# Nanobody substitutions against a Bradyrhizobium DUF2158 protein

The binder, a nanobody (VHH), covers a surface of β-strands and adjoining loops on a DUF2158 domain-containing protein from Bradyrhizobium. This surface mixes hydrophobic, polar and charged side chains.

Target sequence: MELKAGDIVMLKSGGQPLTVADVKGDDVICLWMGAEGDLFRETLPLAVLEHLEELDDEDEDEDDEDEE

Starting nanobody: EVQLLESGGGEVQPGGSLRLSCAASGFTGSIIIESWYRQAPGKQREWVSTIINGRITSYAESVKGRFTISRDNAKNTLYLQMSSLRAEDTAVYYCAKVEVYRDDDTGELKDNLYWGQGTLVTVKP

Predicted complex (target, then binder):
Amino acid sequence: MELKAGDIVMLKSGGQPLTVADVKGDDVICLWMGAEGDLFRETLPLAVLEHLEELDDEDEDEDDEDEE
Amino acid sequence: EVQLLESGGGEVQPGGSLRLSCAASGFTGSIIIESWYRQAPGKQREWVSTIINGRITSYAESVKGRFTISRDNAKNTLYLQMSSLRAEDTAVYYCAKVEVYRDDDTGELKDNLYWGQGTLVTVKP
């Protein structure tokens, strides 16, 4: 599973969607805003997250770096 | 200095439309979460709509189908198009933006939440 800033994930155990702010190895910095506007930040292991937008049809990895 | 400047509020009849704007300046990092919230007199502030990374939109159930969030990257301005307005939509509307940036000294990712001053929307009974 490849994550980047701006991706939406959720805990495999459930709960609200989280926004990825950064990925440092297996540590994923997640941000979300609460119903009343509070900002929350948690660093979560990659292993406990699932990607809610993995079915994005636009492949940004298809760019022209194939020519080595 | 970061500034968020809301505009576009005003008085409107039921069924009318308004377009709110939230112009931003002074950000040095990336804006990854942009939201509209509203607060009616005597009530808690409530979430209205969010756009994430300029692409992924979501809406509170009470406004789905009537409100549209969007962003103009060139003008660095967040919009909320409101249609089919109802008396229950009367509130002060706030924009909020989450900035992330990397600290030059530590390499650490930092986040900040900023709020606008609010713009009043009044839907007459």

All structures and outcomes here are computed, not measured. Each round is compared with the template, the best design so far. Numbering is sequential along each chain and follows no antibody scheme.

## Round 1: D111Q and L113M

In the binder's CDR3, Asp111 touches target Leu31 and forms a salt bridge with Arg41, while Leu113 rests on target Met33 and Leu39. Given D111Q and L113M, predicted binding stays about level, and the template is kept.

Gln111 hydrogen-bonds to Arg41 and adds Leu39; Met113 keeps leucine's partners and adds target Asp38. A neutral hydrogen bond may be able to replace the salt bridge.

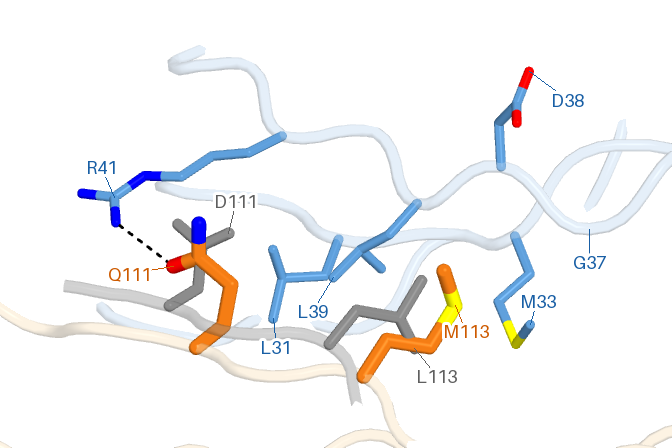
D111Q and L113M (old side chains gray, new orange) beside target Leu31, Met33, Leu39 and Arg41 (blue). Dashes in these pictures mark polar contacts in a single prediction; only those that persist from model to model count as bonds in the text.

## Round 2: V98Q and V100W

CDR3's Val98 lies against target Met33 and Leu39, and its Val100 grazes target Ala21 and Leu31. Predicted affinity after V98Q and V100W stands far below the template's.

The variant cannot be placed reliably, so its contacts are unknown. Polarity at 98, bulk at 100, or both may be responsible.

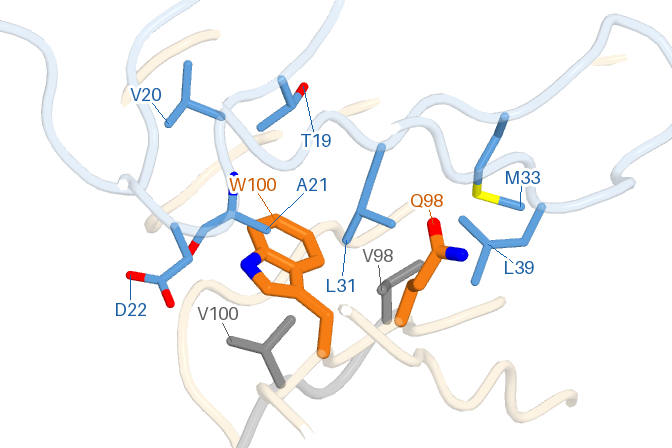
V98Q and V100W laid onto the earlier design's pose, with target Ala21, Leu31, Met33 and Leu39.

## Round 3: L109I and D111E

Leu109 in CDR3 touches target Ala21, Asp22 and Ile29, and makes a backbone hydrogen bond to Arg41, the salt-bridge partner of binder Asp111. L109I with D111E is worth a look because it improves modelled binding, and both are carried forward.

Ile109 retains Asp22 and the backbone bond. Glu111 keeps the bridge while lying along target Leu31, Leu39 and Arg41, and binder Gly107 gains a backbone bond to target Lys24. Glutamate's reach may help, but neither substitution is tested alone.

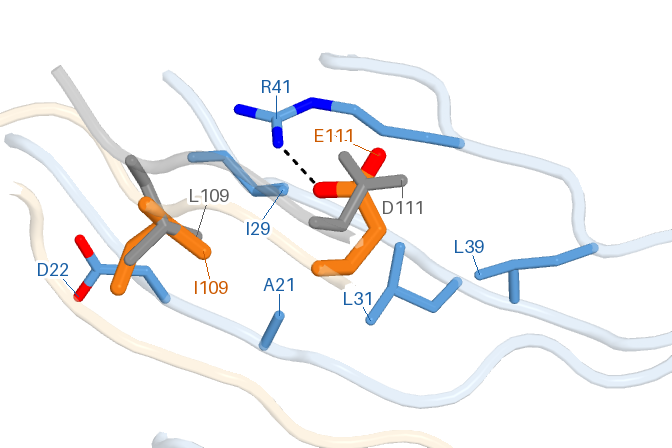
L109I and D111E with target Asp22, Leu31, Leu39 and Arg41.

## Round 4: S35M and R102I

Ser35 in CDR1 skims target Met33; Arg102 in CDR3 pairs with target Asp22, close to the like-charged Lys24. In our computational screen, S35M with R102I is predicted to weaken binding.

Met35 settles against Met33, but binder Ile33 and Val98 lose that contact, and Ile102 finds no steady partner. Crowding and the missing salt bridge are both plausible causes.

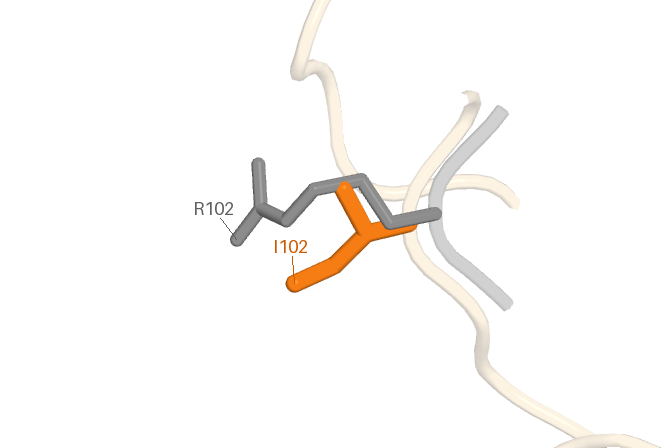
R102I, with the old binder laid onto the new pose and no target residue near enough to draw.

## Round 5: I56V and E111D

Ile56 in CDR2 contacts target Ile8 and Leu55, while binder Glu111 pairs with target Arg41. The I56V/E111D variant's computed binding is on par with the template, which stays.

Val56 holds only Ile8, and Asp111 preserves the salt bridge. The extra carbon at either position seems to matter little.

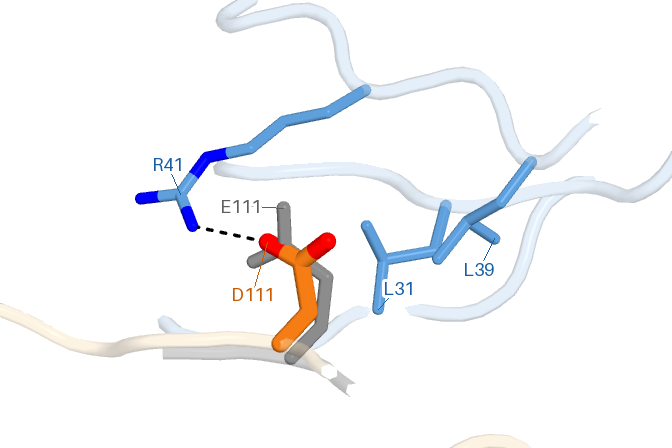
E111D with target Leu31, Leu39 and Arg41.

## Round 6: I56Y and S58T

Binder Ile56 again starts against target Ile8 and Leu55; its CDR2 neighbour Ser58 has no stable contact. Variant I56Y/S58T behaves as an improved binder in the prediction and becomes the template.

Tyr56 spans target Ile8, Pro17 and Leu52, and Thr58 just reaches Pro17. The pair probably benefits from covering this nonpolar patch.

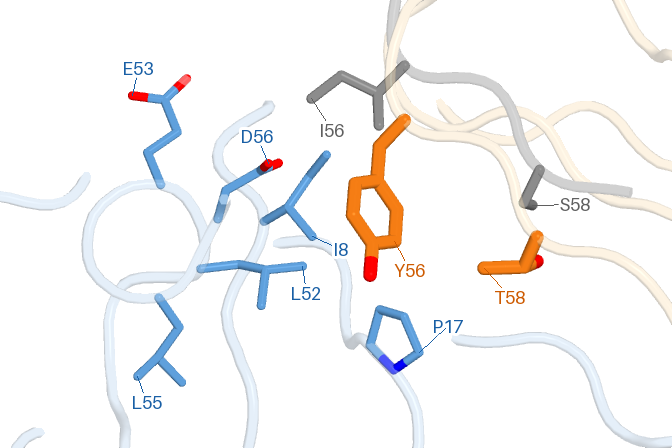
I56Y and S58T with target Ile8, Pro17, Leu52 and Leu55.

## Round 7: E111Y

Binder Glu111 lies over target Leu31 and Leu39 and pairs with Arg41. Given E111Y, predicted binding drops.

Tyr111 touches the same residues without a salt bridge, and binder Ile109 loses its backbone bond to Arg41. Packing alone apparently cannot replace a polar partner for the arginine.

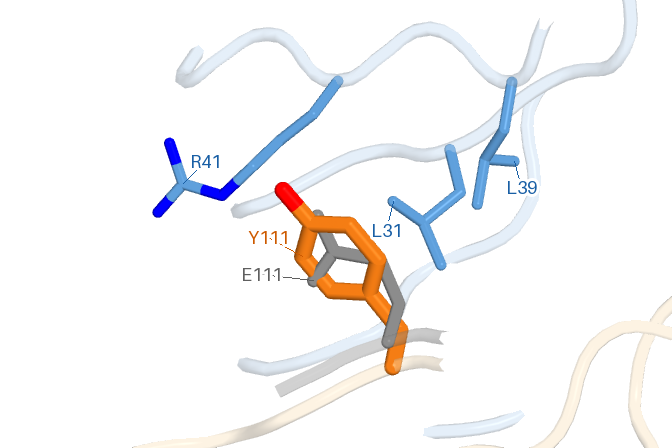
E111Y with target Leu31, Leu39 and Arg41.

## Round 8: I32V and E111D

Ile32 in CDR1 rests on target Thr19, and binder Glu111 bridges to target Arg41. Expected affinity after I32V and E111D stands roughly level with the template's, and neither is adopted.

Val32 only brushes target Thr19 and Leu31, while Asp111 keeps the bridge. This suggests that isoleucine's packing contributes little and that either acid serves.

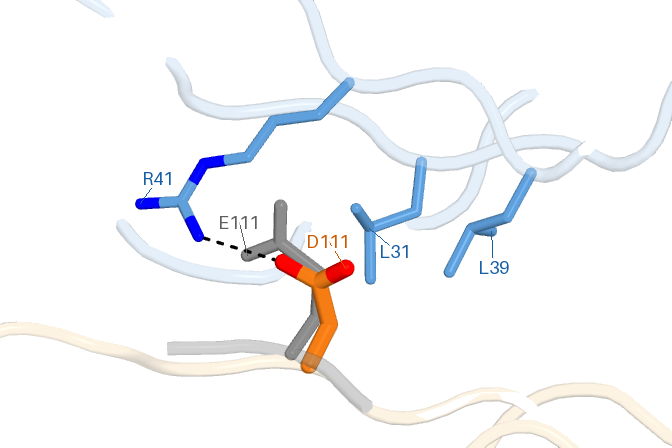
E111D beside target Leu31, Leu39 and Arg41.

## Round 9: I52L and N53Y

CDR2's Ile52 touches target Ile8 and Thr19, and its Asn53 hydrogen-bonds to the backbone of target Gly6. I52L with N53Y merits attention because it improves predicted binding, and both enter the template.

Leu52 meets target Ile8 and Pro17, and Tyr53 lies on Gly6 without the hydrogen bond. Binder Ile32, Ile33 and Thr58 gain target Leu31, Trp32 and Pro17 respectively, so broader packing may outweigh the lost bond.

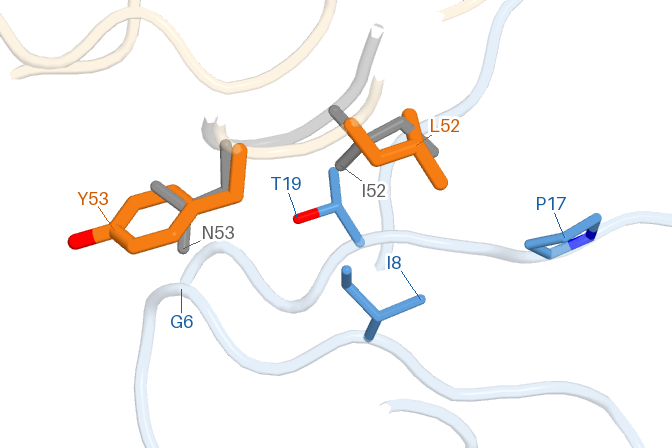
I52L and N53Y with target Gly6, Ile8, Pro17 and Thr19.

## Round 10: I32Q

Binder Ile32 now sits against target Thr19 and Leu31. In our screen, I32Q is predicted to weaken binding.

Gln32 merely grazes target Thr19, Val20, Ala21 and Leu31. Its long polar side chain probably gives up water without earning a hydrogen bond in return.

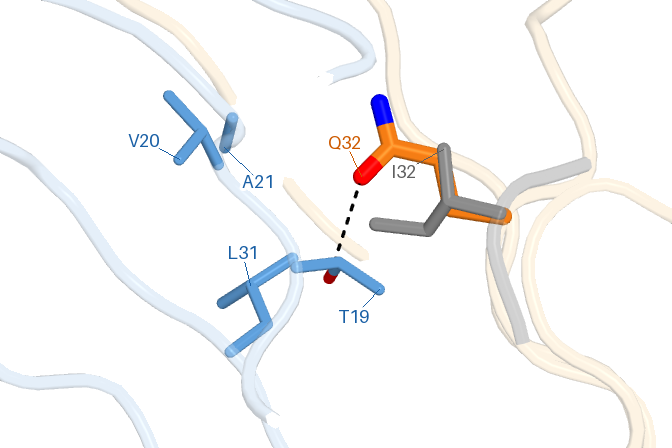
I32Q with target Thr19, Val20, Ala21 and Leu31.

## Round 11: V98N and R102I

Binder Val98 contacts target Met33 and Leu39, and binder Arg102 pairs with target Asp22. For the V98N/R102I variant, computed binding is far weaker than the template's.

No dependable pose emerges. An amide facing hydrophobic residues and the removal of a salt bridge could both contribute.

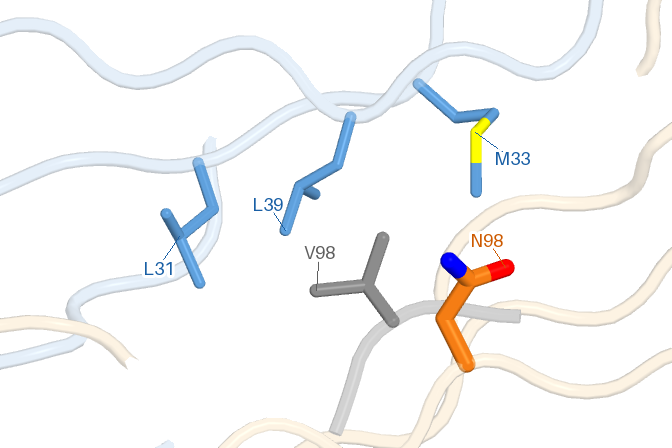
V98N with target Leu31, Met33 and Leu39.

## Round 12: T58F and A96L

Thr58 in CDR2 touches target Pro17, and Ala96 in CDR3 touches target Met33. Variant T58F/A96L is modelled as a severely compromised binder.

Both larger residues keep their partners, but CDR1 loses contacts with target Thr19, Leu31 and Trp32. The added bulk may lever that loop away.

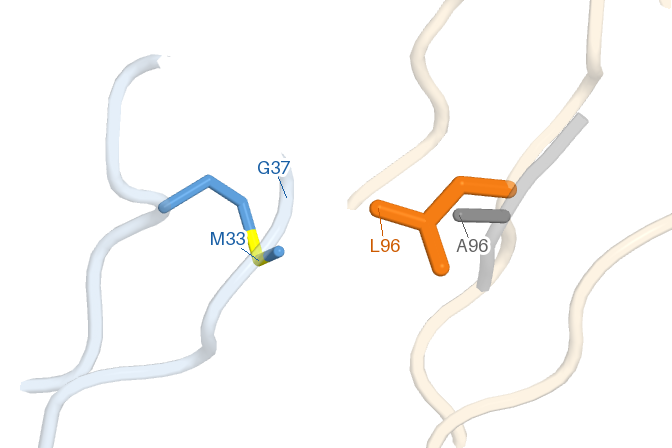
A96L with target Met33 and Gly37.

## Round 13: I32S

Binder Ile32 makes nonpolar contact with target Thr19 and Leu31. Given I32S, predicted binding rises, and the variant becomes the template.

Ser32 hydrogen-bonds to Thr19. Binder Tyr53, Arg55 and Val100 gain packing, though Ile33 and Ala96 lose some. A short hydroxyl side chain seems to supply a bond that valine cannot make and glutamine does not.

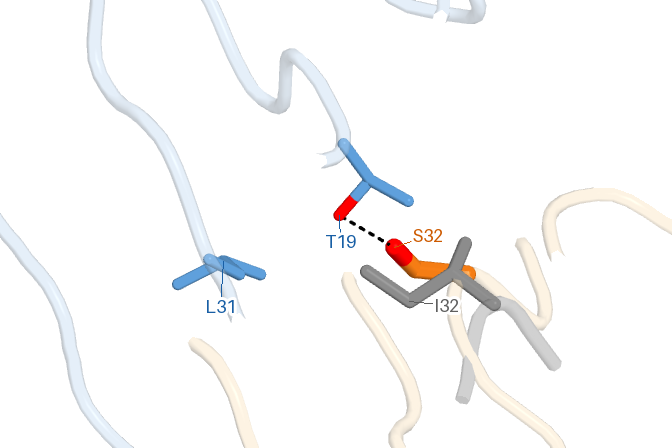
I32S with target Thr19 and Leu31.

## Round 14: Y53R

Binder Tyr53 now covers target Gly6, Asp7, Ile8 and Thr19 and hydrogen-bonds to the Val20 backbone. Predicted affinity after Y53R stands below the template's.

Arg53 keeps only Gly6 and Ile8, and binder Ser32 loses its bond to Thr19. Flexible arginine probably cannot reproduce the fit of the flat ring and its hydroxyl.

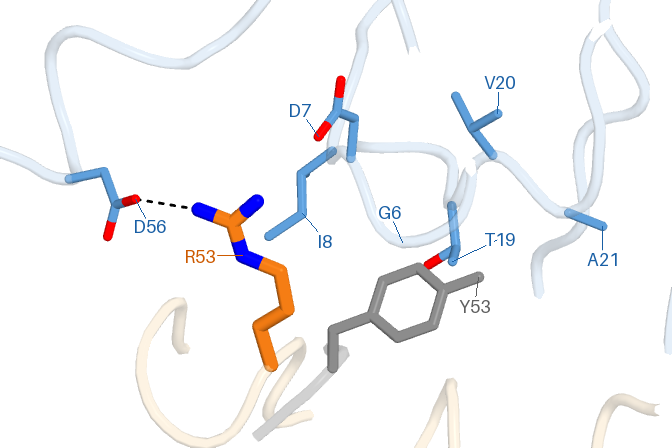
Y53R with target Gly6, Asp7, Ile8, Thr19 and Val20.

## Round 15: S35N and K110Y

Binder Ser35 lightly touches target Met33, as CDR3's Lys110 does target Arg41. S35N with K110Y is worth a look because it greatly impairs modelled binding.

Asn35 presses on Met33, while Tyr110 stays marginal. Binder Ile33 loses target Trp32 and Met33, and binder Ser32 loses its hydrogen bond. As in round 4, a larger residue at 35 may shift CDR1.

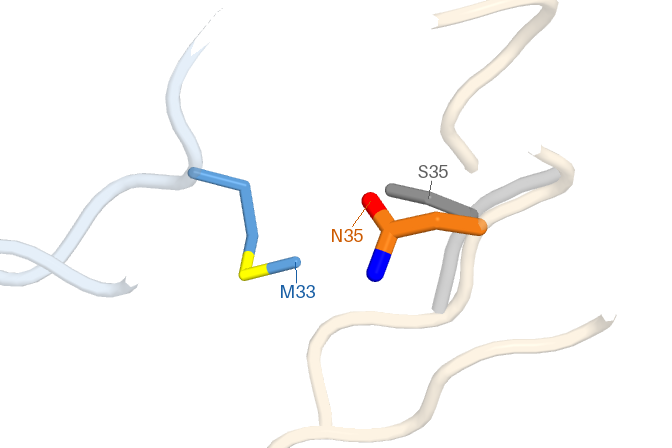
S35N with target Met33.

## Round 16: Y56M

Binder Tyr56 spans target Ile8, Pro17 and Leu52. Y56M is predicted to leave binding essentially unchanged, so tyrosine stays.

Met56 covers the same patch, although binder Arg55 loses its salt bridge with target Glu53. Hydrophobic reach appears to matter more here than aromaticity.

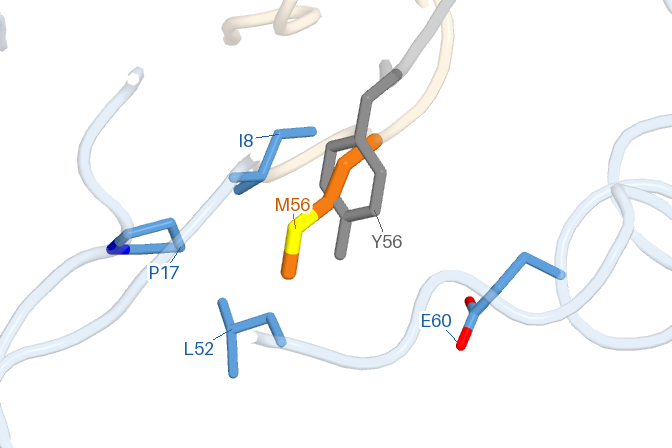
Y56M with target Ile8, Pro17 and Leu52.

## Round 17: L52F

Binder Leu52 sits among target Ile8, Pro17 and Thr19. For the L52F variant, computed binding is weaker than the template's.

Phe52 keeps these partners, but binder Ser32 loses its bond to Thr19, and binder Tyr53 loses target Asp7 and Thr19. The ring likely crowds its neighbours.

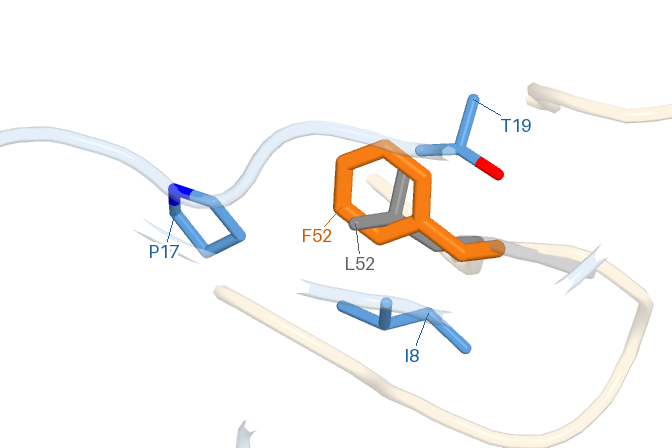
L52F with target Ile8, Pro17 and Thr19.

## Round 18: I33F and E111A

Ile33 in CDR1 lies on target Leu31, Trp32 and Met33; binder Glu111 engages target Leu31, Leu39 and Arg41. Variant I33F/E111A behaves as a compromised binder in the prediction.

Phe33 adds target Thr19, Ala111 retains only Leu31, and binder Trp115 leaves Met33. Losing Arg41's polar partner would fit round 7, though phenylalanine may share the blame.

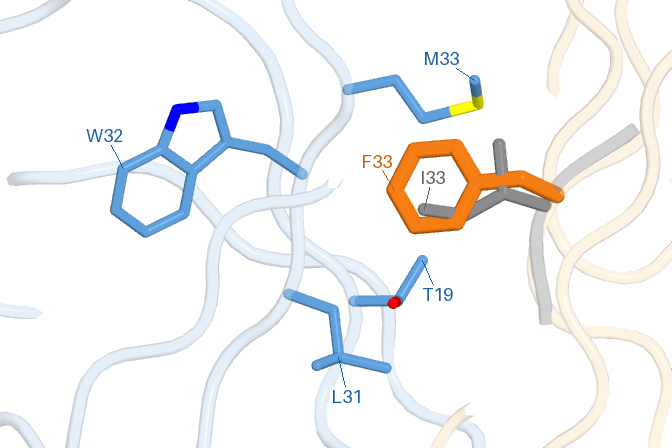
I33F with target Thr19, Leu31, Trp32 and Met33.

## The design with I32S, I52L, N53Y, I56Y, S58T, L109I and D111E

The best design overall is the template from round 13. It is predicted to bind far better than the start, with a confidently modelled interface.

Final sequence: EVQLLESGGGEVQPGGSLRLSCAASGFTGSISIESWYRQAPGKQREWVSTILYGRYTTYAESVKGRFTISRDNAKNTLYLQMSSLRAEDTAVYYCAKVEVYRDDDTGEIKENLYWGQGTLVTVKP

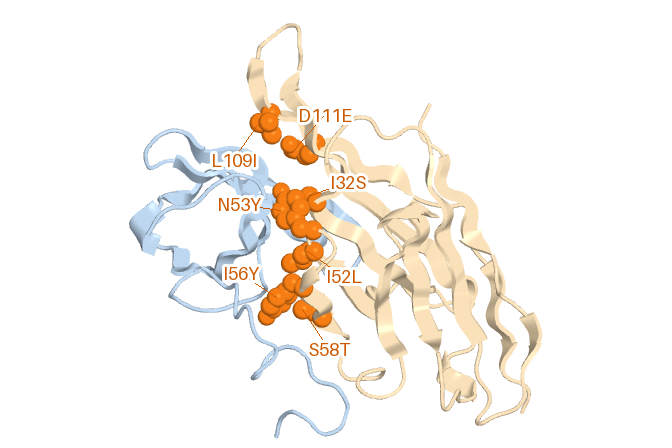
The final complex, with the target pale blue, the binder pale orange and side chains that differ from the start as orange spheres.

## What this target wants from a binder

The predictions favor hydrophobic cover over target Leu31, Met33 and Leu39, supplied by binder Ile33, Val98, Leu113 and Trp115. Alongside, framework Tyr37, Arg45 and Trp47, never varied here, hydrogen-bond to the target backbone from Gly34 to Glu36.

Around target Ile8, Pro17 and Thr19, they favor a binder with serine at 32, leucine over phenylalanine at 52, tyrosine at 53, and tyrosine or methionine at 56. Target Arg41 is best met by an acid at binder position 111, although glutamine may do. Binder Arg102 is probably worth keeping opposite target Asp22.

The predictions disfavor glutamine at binder position 32, arginine at 53 and tyrosine at 111. Amides at 98 and larger residues at 35, 58 or 96 also look risky, though that evidence comes only from paired substitutions.